# Binding a mixed acidic and nonpolar surface on a DUF4926 protein

A surface that mixes carboxylates with nonpolar side chains poses a chemical problem: a partner must cover the greasy groups without stripping water from charges it cannot compensate. The site considered here, formed by strands, loops and a short helical stretch of a DUF4926 domain-containing protein from Gemmatimonadota, was such a surface.

Target sequence: MRYATIVEMLDYAGGHDQVVRITTTDDYQVTGIPTSVDTDPEALEVYLRPVGAEDTEIAVLLTHIKDVQIT

Starting minibinder, 87 residues: GKKTFIFLFPGYKVKDEYFKDGKFVYELERNGEVITVEAKFDKENNYVEIEGISRKGRTRKIIYNARILSVEMDEKNGMFIVEVEVD

This is the structural model for those sequences.
Amino acid sequence: MRYATIVEMLDYAGGHDQVVRITTTDDYQVTGIPTSVDTDPEALEVYLRPVGAEDTEIAVLLTHIKDVQIT
Amino acid sequence: GKKTFIFLFPGYKVKDEYFKDGKFVYELERNGEVITVEAKFDKENNYVEIEGISRKGRTRKIIYNARILSVEMDEKNGMFIVEVEVD
Repeated sequence: MRYATIVEMLDYAGGHDQVVRITTTDDYQVTGIPTSVDTDPEALEVYLRPVGAEDTEIAVLLTHIKDVQIT
Repeated sequence: GKKTFIFLFPGYKVKDEYFKDGKFVYELERNGEVITVEAKFDKENNYVEIEGISRKGRTRKIIYNARILSVEMDEKNGMFIVEVEVD
């Protein structure tokens, strides 16, 4: 999946409180609602809030993302 | 209240870990790529700072009005986990 498409999908899902499933370049999967997408070259990460874990945020480097699926 | 921050580094191996100058440090490596992940509590300014440092740059997260409760690198699941107490 193209980098620009990944960013657009994460922004869309975050704006609509939709759960995404992210597949990393090592085929790891993480699921949650995007809370912020940072495209600053010194950051390049998305933060996810897992469903059912309000006090947890997961950070994934944008360059480690292979695919995004809105569920 | 408590908050947990998880930074994903799948496939990275811990090459070194230490605590120095108030800073928890893990040196991670995968296929020649080296990333140093760090977490510290700045007592003077009352914040937690979490950084990832590599040859290609630095990423940084600051959690204001917070202190560190625990720092862990779960190598098996590729998770750098920082638990904080937020004021």

All structures and changes in binding came from computation, and none was measured. Each variant was built from the best design so far, called the baseline, and compared with it. The starting design could not be placed reliably on the target.

## Binder strands 1 and 6

The p.Lys61Met variant's affinity was estimated to be lower than the baseline's. Methionine removed a positive charge from strand 6, but neither design had a dependable pose, so contacts could not explain the loss.

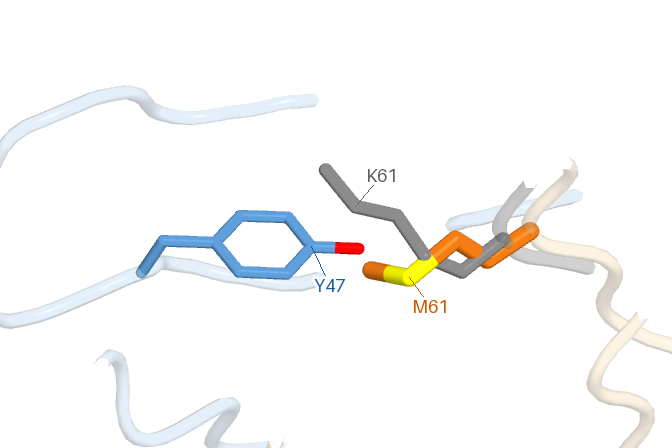
The p.Lys61Met site near target Tyr47, with the old side chain in gray, the new one in orange and the target residue in blue. Throughout, dashed lines are the polar contacts of just the one model drawn; the discussion ignores those that don't recur across predictions.

What p.Arg60Asn produced was essentially unaltered predicted binding. A short, neutral amide replaced a long cation on strand 6, and the binder's placement remained uncertain. The mutation was not kept.

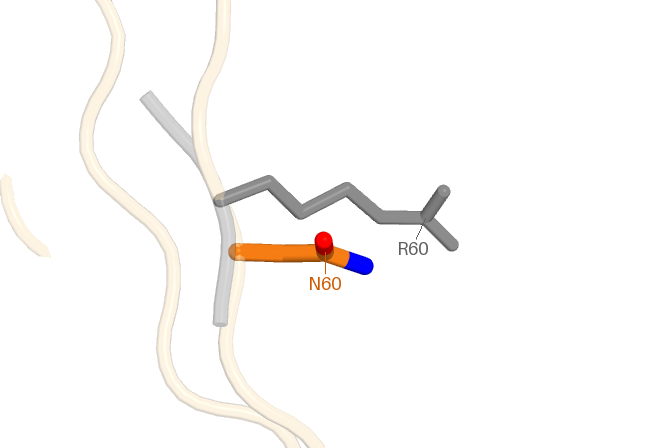
The p.Arg60Asn site, with no target residue near enough to draw.

For p.Phe7Glu, the computed effect was unfavorable. Exchanging an aromatic ring on strand 1 for a carboxylate may have suited an acidic site poorly, although no reliable pose was available to support that inference. The starting design remained the baseline.

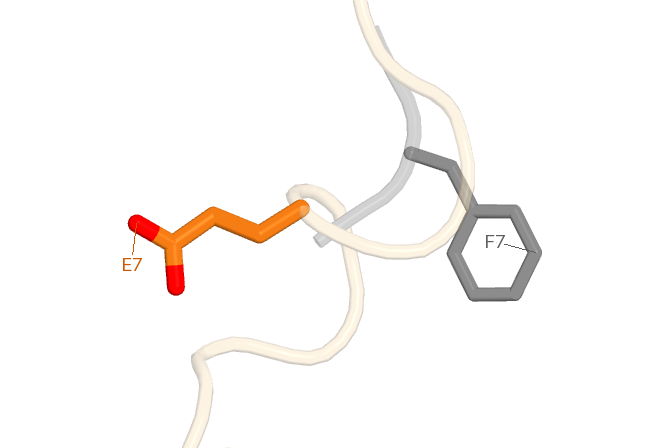
The p.Phe7Glu site, with the old binder laid onto the new pose and no target residue near enough to draw.

## The loop after strand 1

With p.Pro10His, predicted affinity improved greatly over the baseline. The binder now took a well-defined position, in which His10 hydrogen-bonded to target Asp26 and lay against target Asp26 and Tyr28. Unlike proline, histidine can donate a hydrogen bond to a carboxylate while offering a flat ring to an aromatic neighbor. That pairing plausibly anchored the loop, though release of proline's backbone constraint may also have helped. This variant became the baseline.

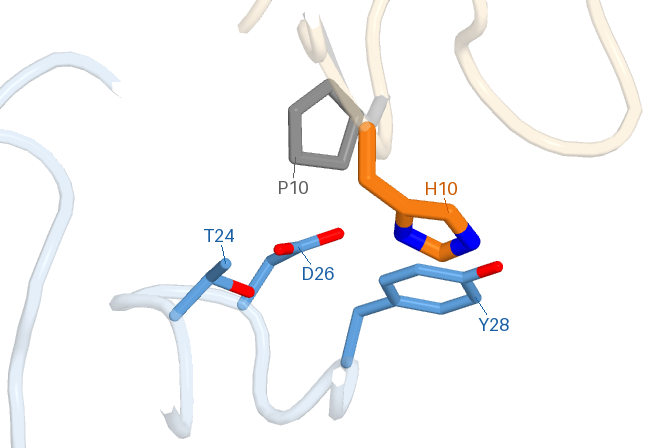
The p.Pro10His site with target Thr24, Asp26 and Tyr28.

The affinity of p.Gly11Asp + p.Arg58Lys was estimated to be far below the baseline's. Binder Gly11 had made a backbone hydrogen bond to target Asp26, while binder Arg58 had only grazed target Glu42 and Ala43. The variant could no longer be placed with confidence and was discarded. The new aspartate might have repelled target Asp26 or strained the loop, but the two mutations were not tested separately.

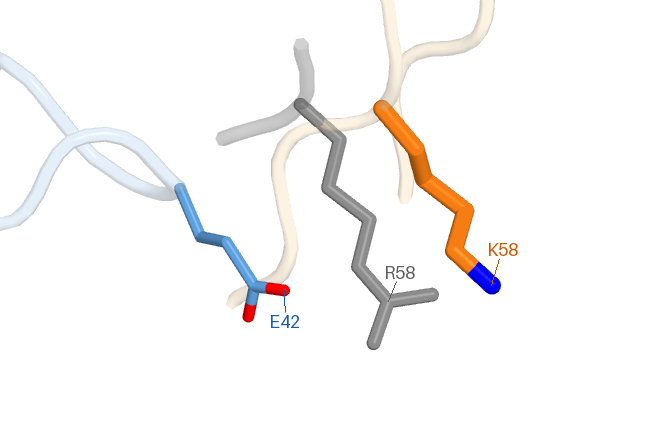
The p.Arg58Lys site with target Glu42.

## Strand 1 and its flanking contacts

What p.Thr4Trp + p.Leu8Tyr produced was much weaker predicted binding. Both original residues had paired with the target backbone, binder Thr4 with target Asp55 and Glu57, and binder Leu8 with target Ala59. The threonine had also rested on target Thr56, and the leucine among target Tyr28, Val30 and Val60. No reliable pose survived, and the pair was dropped. Strand pairing holds side chains close to the opposing surface, so either larger ring may have lacked room.

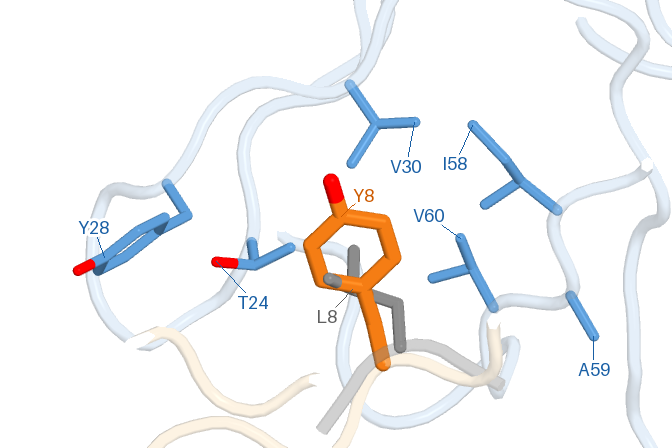
The p.Leu8Tyr site with target Thr24, Tyr28, Val30, Ile58, Ala59 and Val60.

For p.Gly1Lys + p.Tyr12Phe, the modelled effect on binding was favorable. Binder Gly1 had made no persistent contact, whereas Lys1 formed a salt bridge with target Asp55. Binder Phe12 stayed against target His64 but gave up the tyrosine's hydrogen bond to it. Elsewhere, binder Arg58 gained a backbone-to-backbone hydrogen bond with target Glu42. The gain could have reflected the new charge pair, the lower cost of burying a ring without a hydroxyl, or both. Both mutations were carried forward.

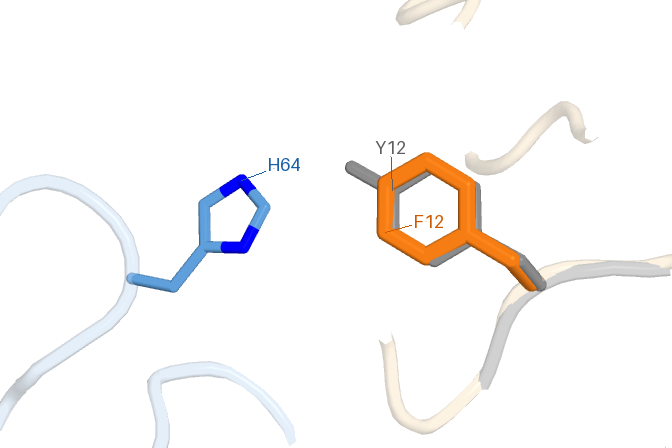
The p.Tyr12Phe site with target His64.

With p.Phe12Ser + p.Gly57Asn + p.Lys61Ile, predicted affinity fell far below the new baseline. Binder Phe12 had covered target His64, binder Gly57 had brushed target Glu42, and binder Lys61 had formed a salt bridge with target Glu57. The variant lacked a dependable pose and was set aside. Removing a ring and a complementary charge together offered a plausible explanation, but no single mutation could be blamed.

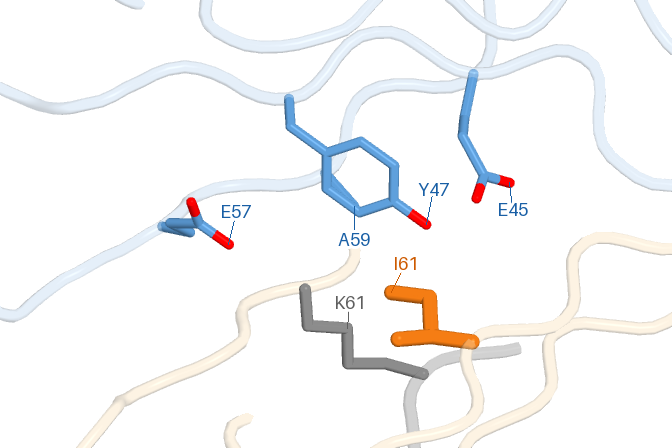
The p.Lys61Ile site with target Glu45, Tyr47, Glu57 and Ala59.

The p.Phe5Asn + p.Phe7Val + p.Met79Ile variant was estimated to have much lower affinity than the baseline. Binder Phe5 and Phe7 had leaned on target Glu57 and Ala59, respectively, while binder Met79 had scarcely reached target Tyr28. Placement again became uncertain, and none of the mutations was kept. Losing two rings may have left too little nonpolar surface over the paired strands, although a contribution from binder Ile79 could not be excluded.

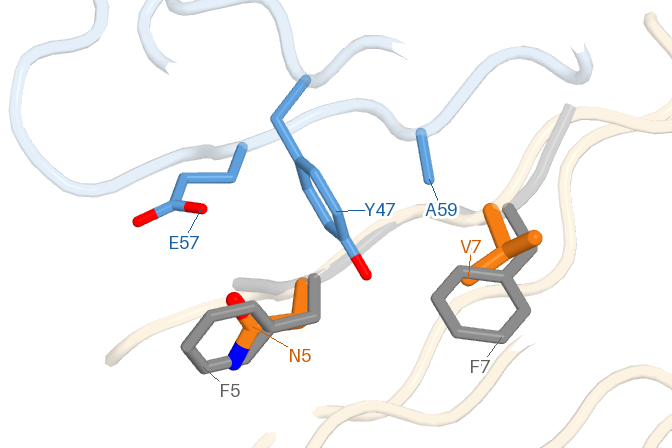
The p.Phe5Asn + p.Phe7Val sites, with the variant laid onto the earlier design's pose beside target Tyr47, Glu57 and Ala59.

What p.Phe9Leu + p.Glu38Ser produced was little change in predicted binding. Binder Phe9 had packed against target Leu61 and His64, which the smaller leucine only skimmed. Binder position 38 had no lasting contact in either form. Meanwhile, binder Phe5 shifted from target Glu57 to Tyr47 and Ala59, perhaps offsetting the lost packing. The baseline stood.

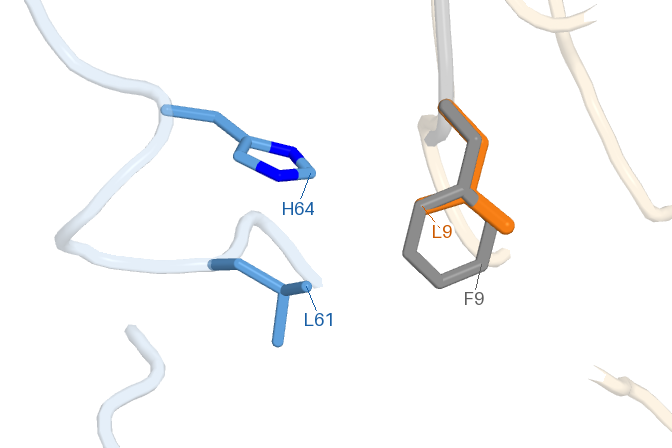
The p.Phe9Leu site with target Leu61 and His64.

For p.Phe7Arg + p.Leu8Phe + p.Phe12Arg, the computed effect was strongly unfavorable. The original side chains had met target Ala59, the target cluster of Tyr28, Val30 and Val60, and target His64, respectively. The variant had no trustworthy pose and was not retained. Arginine is costly to bury, even near an acidic surface, and phenylalanine may have crowded the cluster, but these possibilities could not be separated.

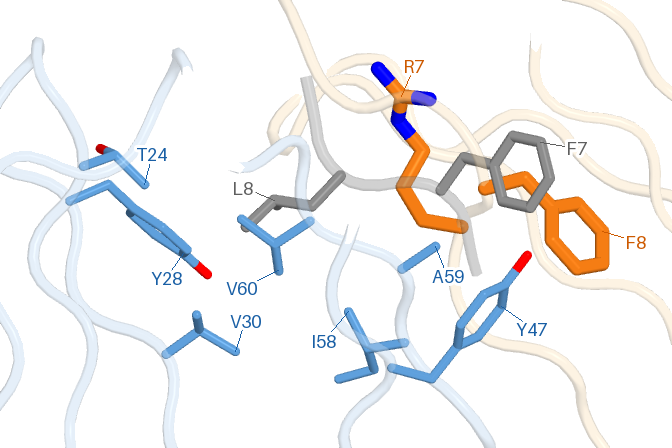
The p.Phe7Arg + p.Leu8Phe sites, with the variant laid onto the earlier design's pose near target Tyr28, Val30, Tyr47, Ala59 and Val60.

## The contact loops and the strand beside them

With p.Phe9Leu + p.Phe19Val + p.Gly57Arg, predicted affinity improved over the baseline. Where binder Gly57 had only brushed target Glu42, Arg57 lay along target Glu42 and Leu44 and hydrogen-bonded to target Thr63. Arginine suits such a mixed surface because its polar tip sits on a long aliphatic stem. Binder Leu9 again made only light contact with target Leu61 and His64, and binder position 19 had no steady partner before or after.

Elsewhere, binder Phe5 moved from target Glu57 to Tyr47 and Ala59, binder Phe7 moved from target Ala59 to Leu61, and binder Gly11 lost its hydrogen bond to target Asp26. The arginine's contacts were suggestive, but no variant isolated it. All three mutations entered the baseline.

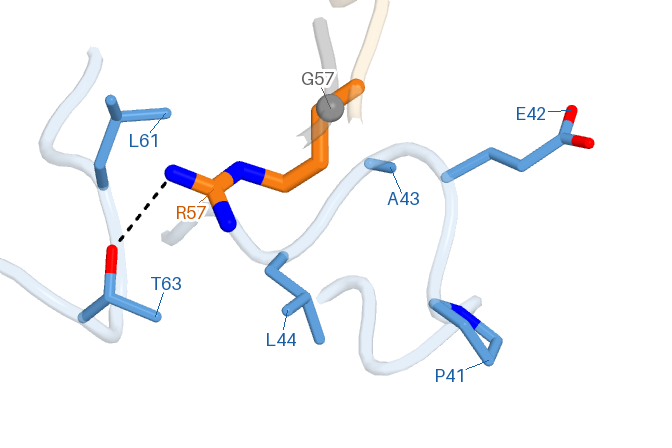
The p.Gly57Arg site with target Pro41, Glu42, Ala43, Leu44, Leu61 and Thr63.

The p.Leu8Val variant's affinity was estimated to be lower than that of this baseline. Valine retained the packing against target Tyr28, Val30 and Val60 and the backbone bond to target Ala59. Binder Phe5 and Phe7 even regained contact with target Glu57 and Ala59, respectively, so the contacts alone did not explain the loss. The shorter side chain may have filled the cluster less completely. A preference for leucine's size and shape would also fit the earlier tyrosine and phenylalanine variants, though both carried other mutations. Leucine was kept.

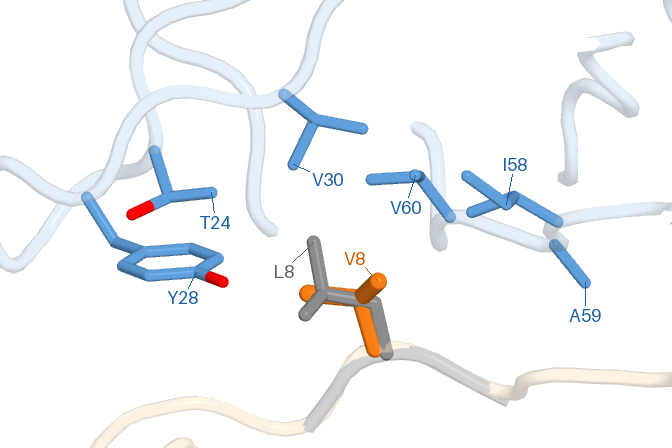
The p.Leu8Val site with target Thr24, Tyr28, Val30, Ile58, Ala59 and Val60.

What p.Lys3Val produced was about the same predicted binding. Both residues made only glancing contact with target Asp55, suggesting that this lysine's charge had contributed little. The baseline was unchanged.

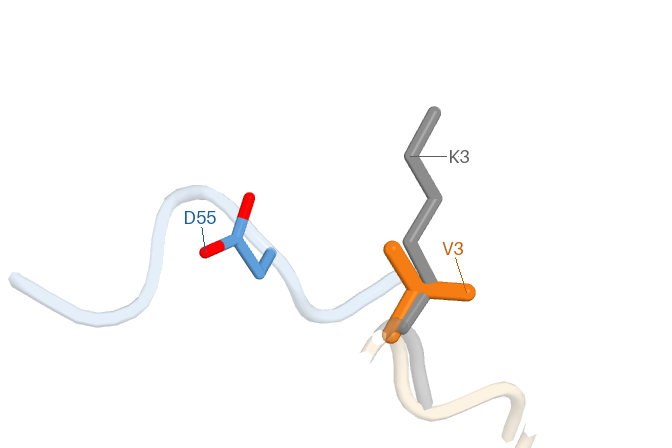
The p.Lys3Val site with target Asp55.

For p.His10Pro + p.Lys61Phe, the modelled effect was strongly unfavorable. Binder Pro10 rested against target Thr24, Asp26 and Tyr28 but lacked histidine's hydrogen bond to Asp26. Binder Phe61 traded the salt bridge with target Glu57 for packing against target Tyr47, Glu57 and Ala59. Binder Phe5 and Phe7 returned to their earlier partners, and binder Arg30 gained a salt bridge with target Asp26. The new contacts apparently could not replace the lost ones, a reading consistent with the earlier single mutations at binder positions 10 and 61. The variant was discarded.

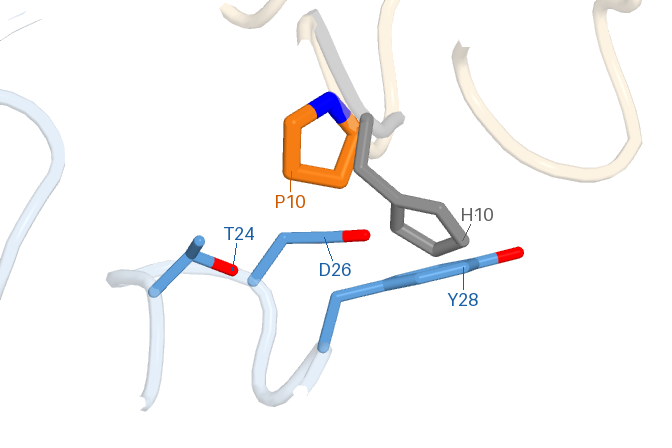
The p.His10Pro site with target Thr24, Asp26 and Tyr28.

With p.Phe7Tyr + p.His10Pro + p.Phe12Tyr, predicted affinity was greatly diminished. Binder Phe7 had touched target Leu61, and Tyr7 added packing against target Glu45 and Ala59 and a hydrogen bond to Glu45. Binder Tyr12 stayed on target His64, while binder Pro10 met target Thr24 and Tyr28 but lost hold of Asp26.

Binder Phe5 and Thr59 gained contacts with target Glu57 and Ala43, respectively, and binder Arg30 again bridged to target Asp26. Binder Glu33, however, lost its hydrogen bond and packing with target His64. The decline agreed with the earlier preference for histidine over proline, although the tyrosines may have contributed. None of these mutations was kept.

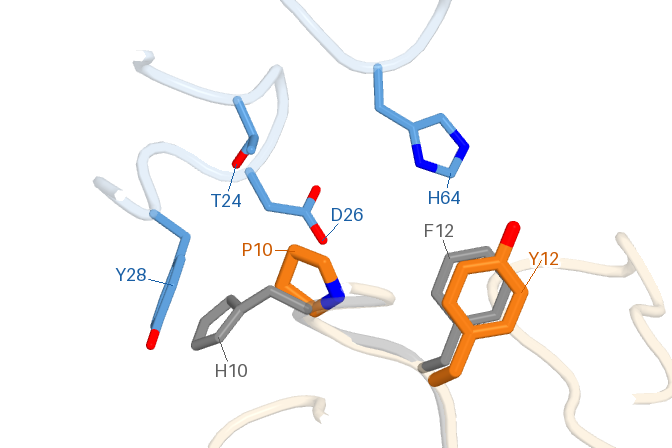
The p.His10Pro + p.Phe12Tyr sites with target Thr24, Asp26, Tyr28 and His64.

## The interface as a whole

The best design carried p.Gly1Lys + p.Phe9Leu + p.Pro10His + p.Tyr12Phe + p.Phe19Val + p.Gly57Arg. It had a confidently modelled interface and was predicted to bind far better than the starting design.

Final sequence: KKKTFIFLLHGFKVKDEYVKDGKFVYELERNGEVITVEAKFDKENNYVEIEGISRKRRTRKIIYNARILSVEMDEKNGMFIVEVEVD

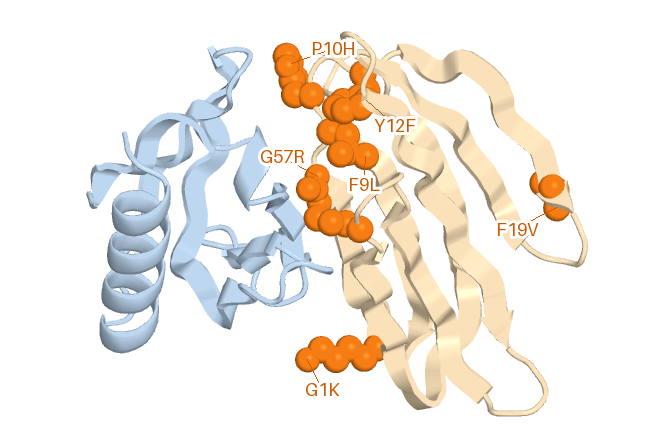
The final complex, with the target in pale blue, the binder in pale orange and side chains that differ from the start as orange spheres.

The predictions favored a binder strand paired with the target backbone, with binder Thr4, Ile6 and Leu8 bonding along target Asp55, Glu57 and Ala59. The clearest side-chain preferences were histidine at binder position 10, facing target Asp26 and Tyr28, and leucine at binder position 8, among target Tyr28, Val30 and Val60.

With less certainty, because most were changed in combination, they favored phenylalanines at binder positions 5, 7 and 12, covering target Tyr47, Ala59, Leu61 and His64. Long basic side chains surrounded these rings: binder Lys1 met target Asp55, binder Lys61 met target Glu57, and binder Arg57 reached target Glu42, Leu44 and Thr63.

On the binder, the predictions argued against proline at position 10, resizing Leu8, removing the charge at position 61 and placing a carboxylate at position 7. Combined mutations also cautioned against bulk at position 4, an acid at position 11, and small or charged replacements for the three rings.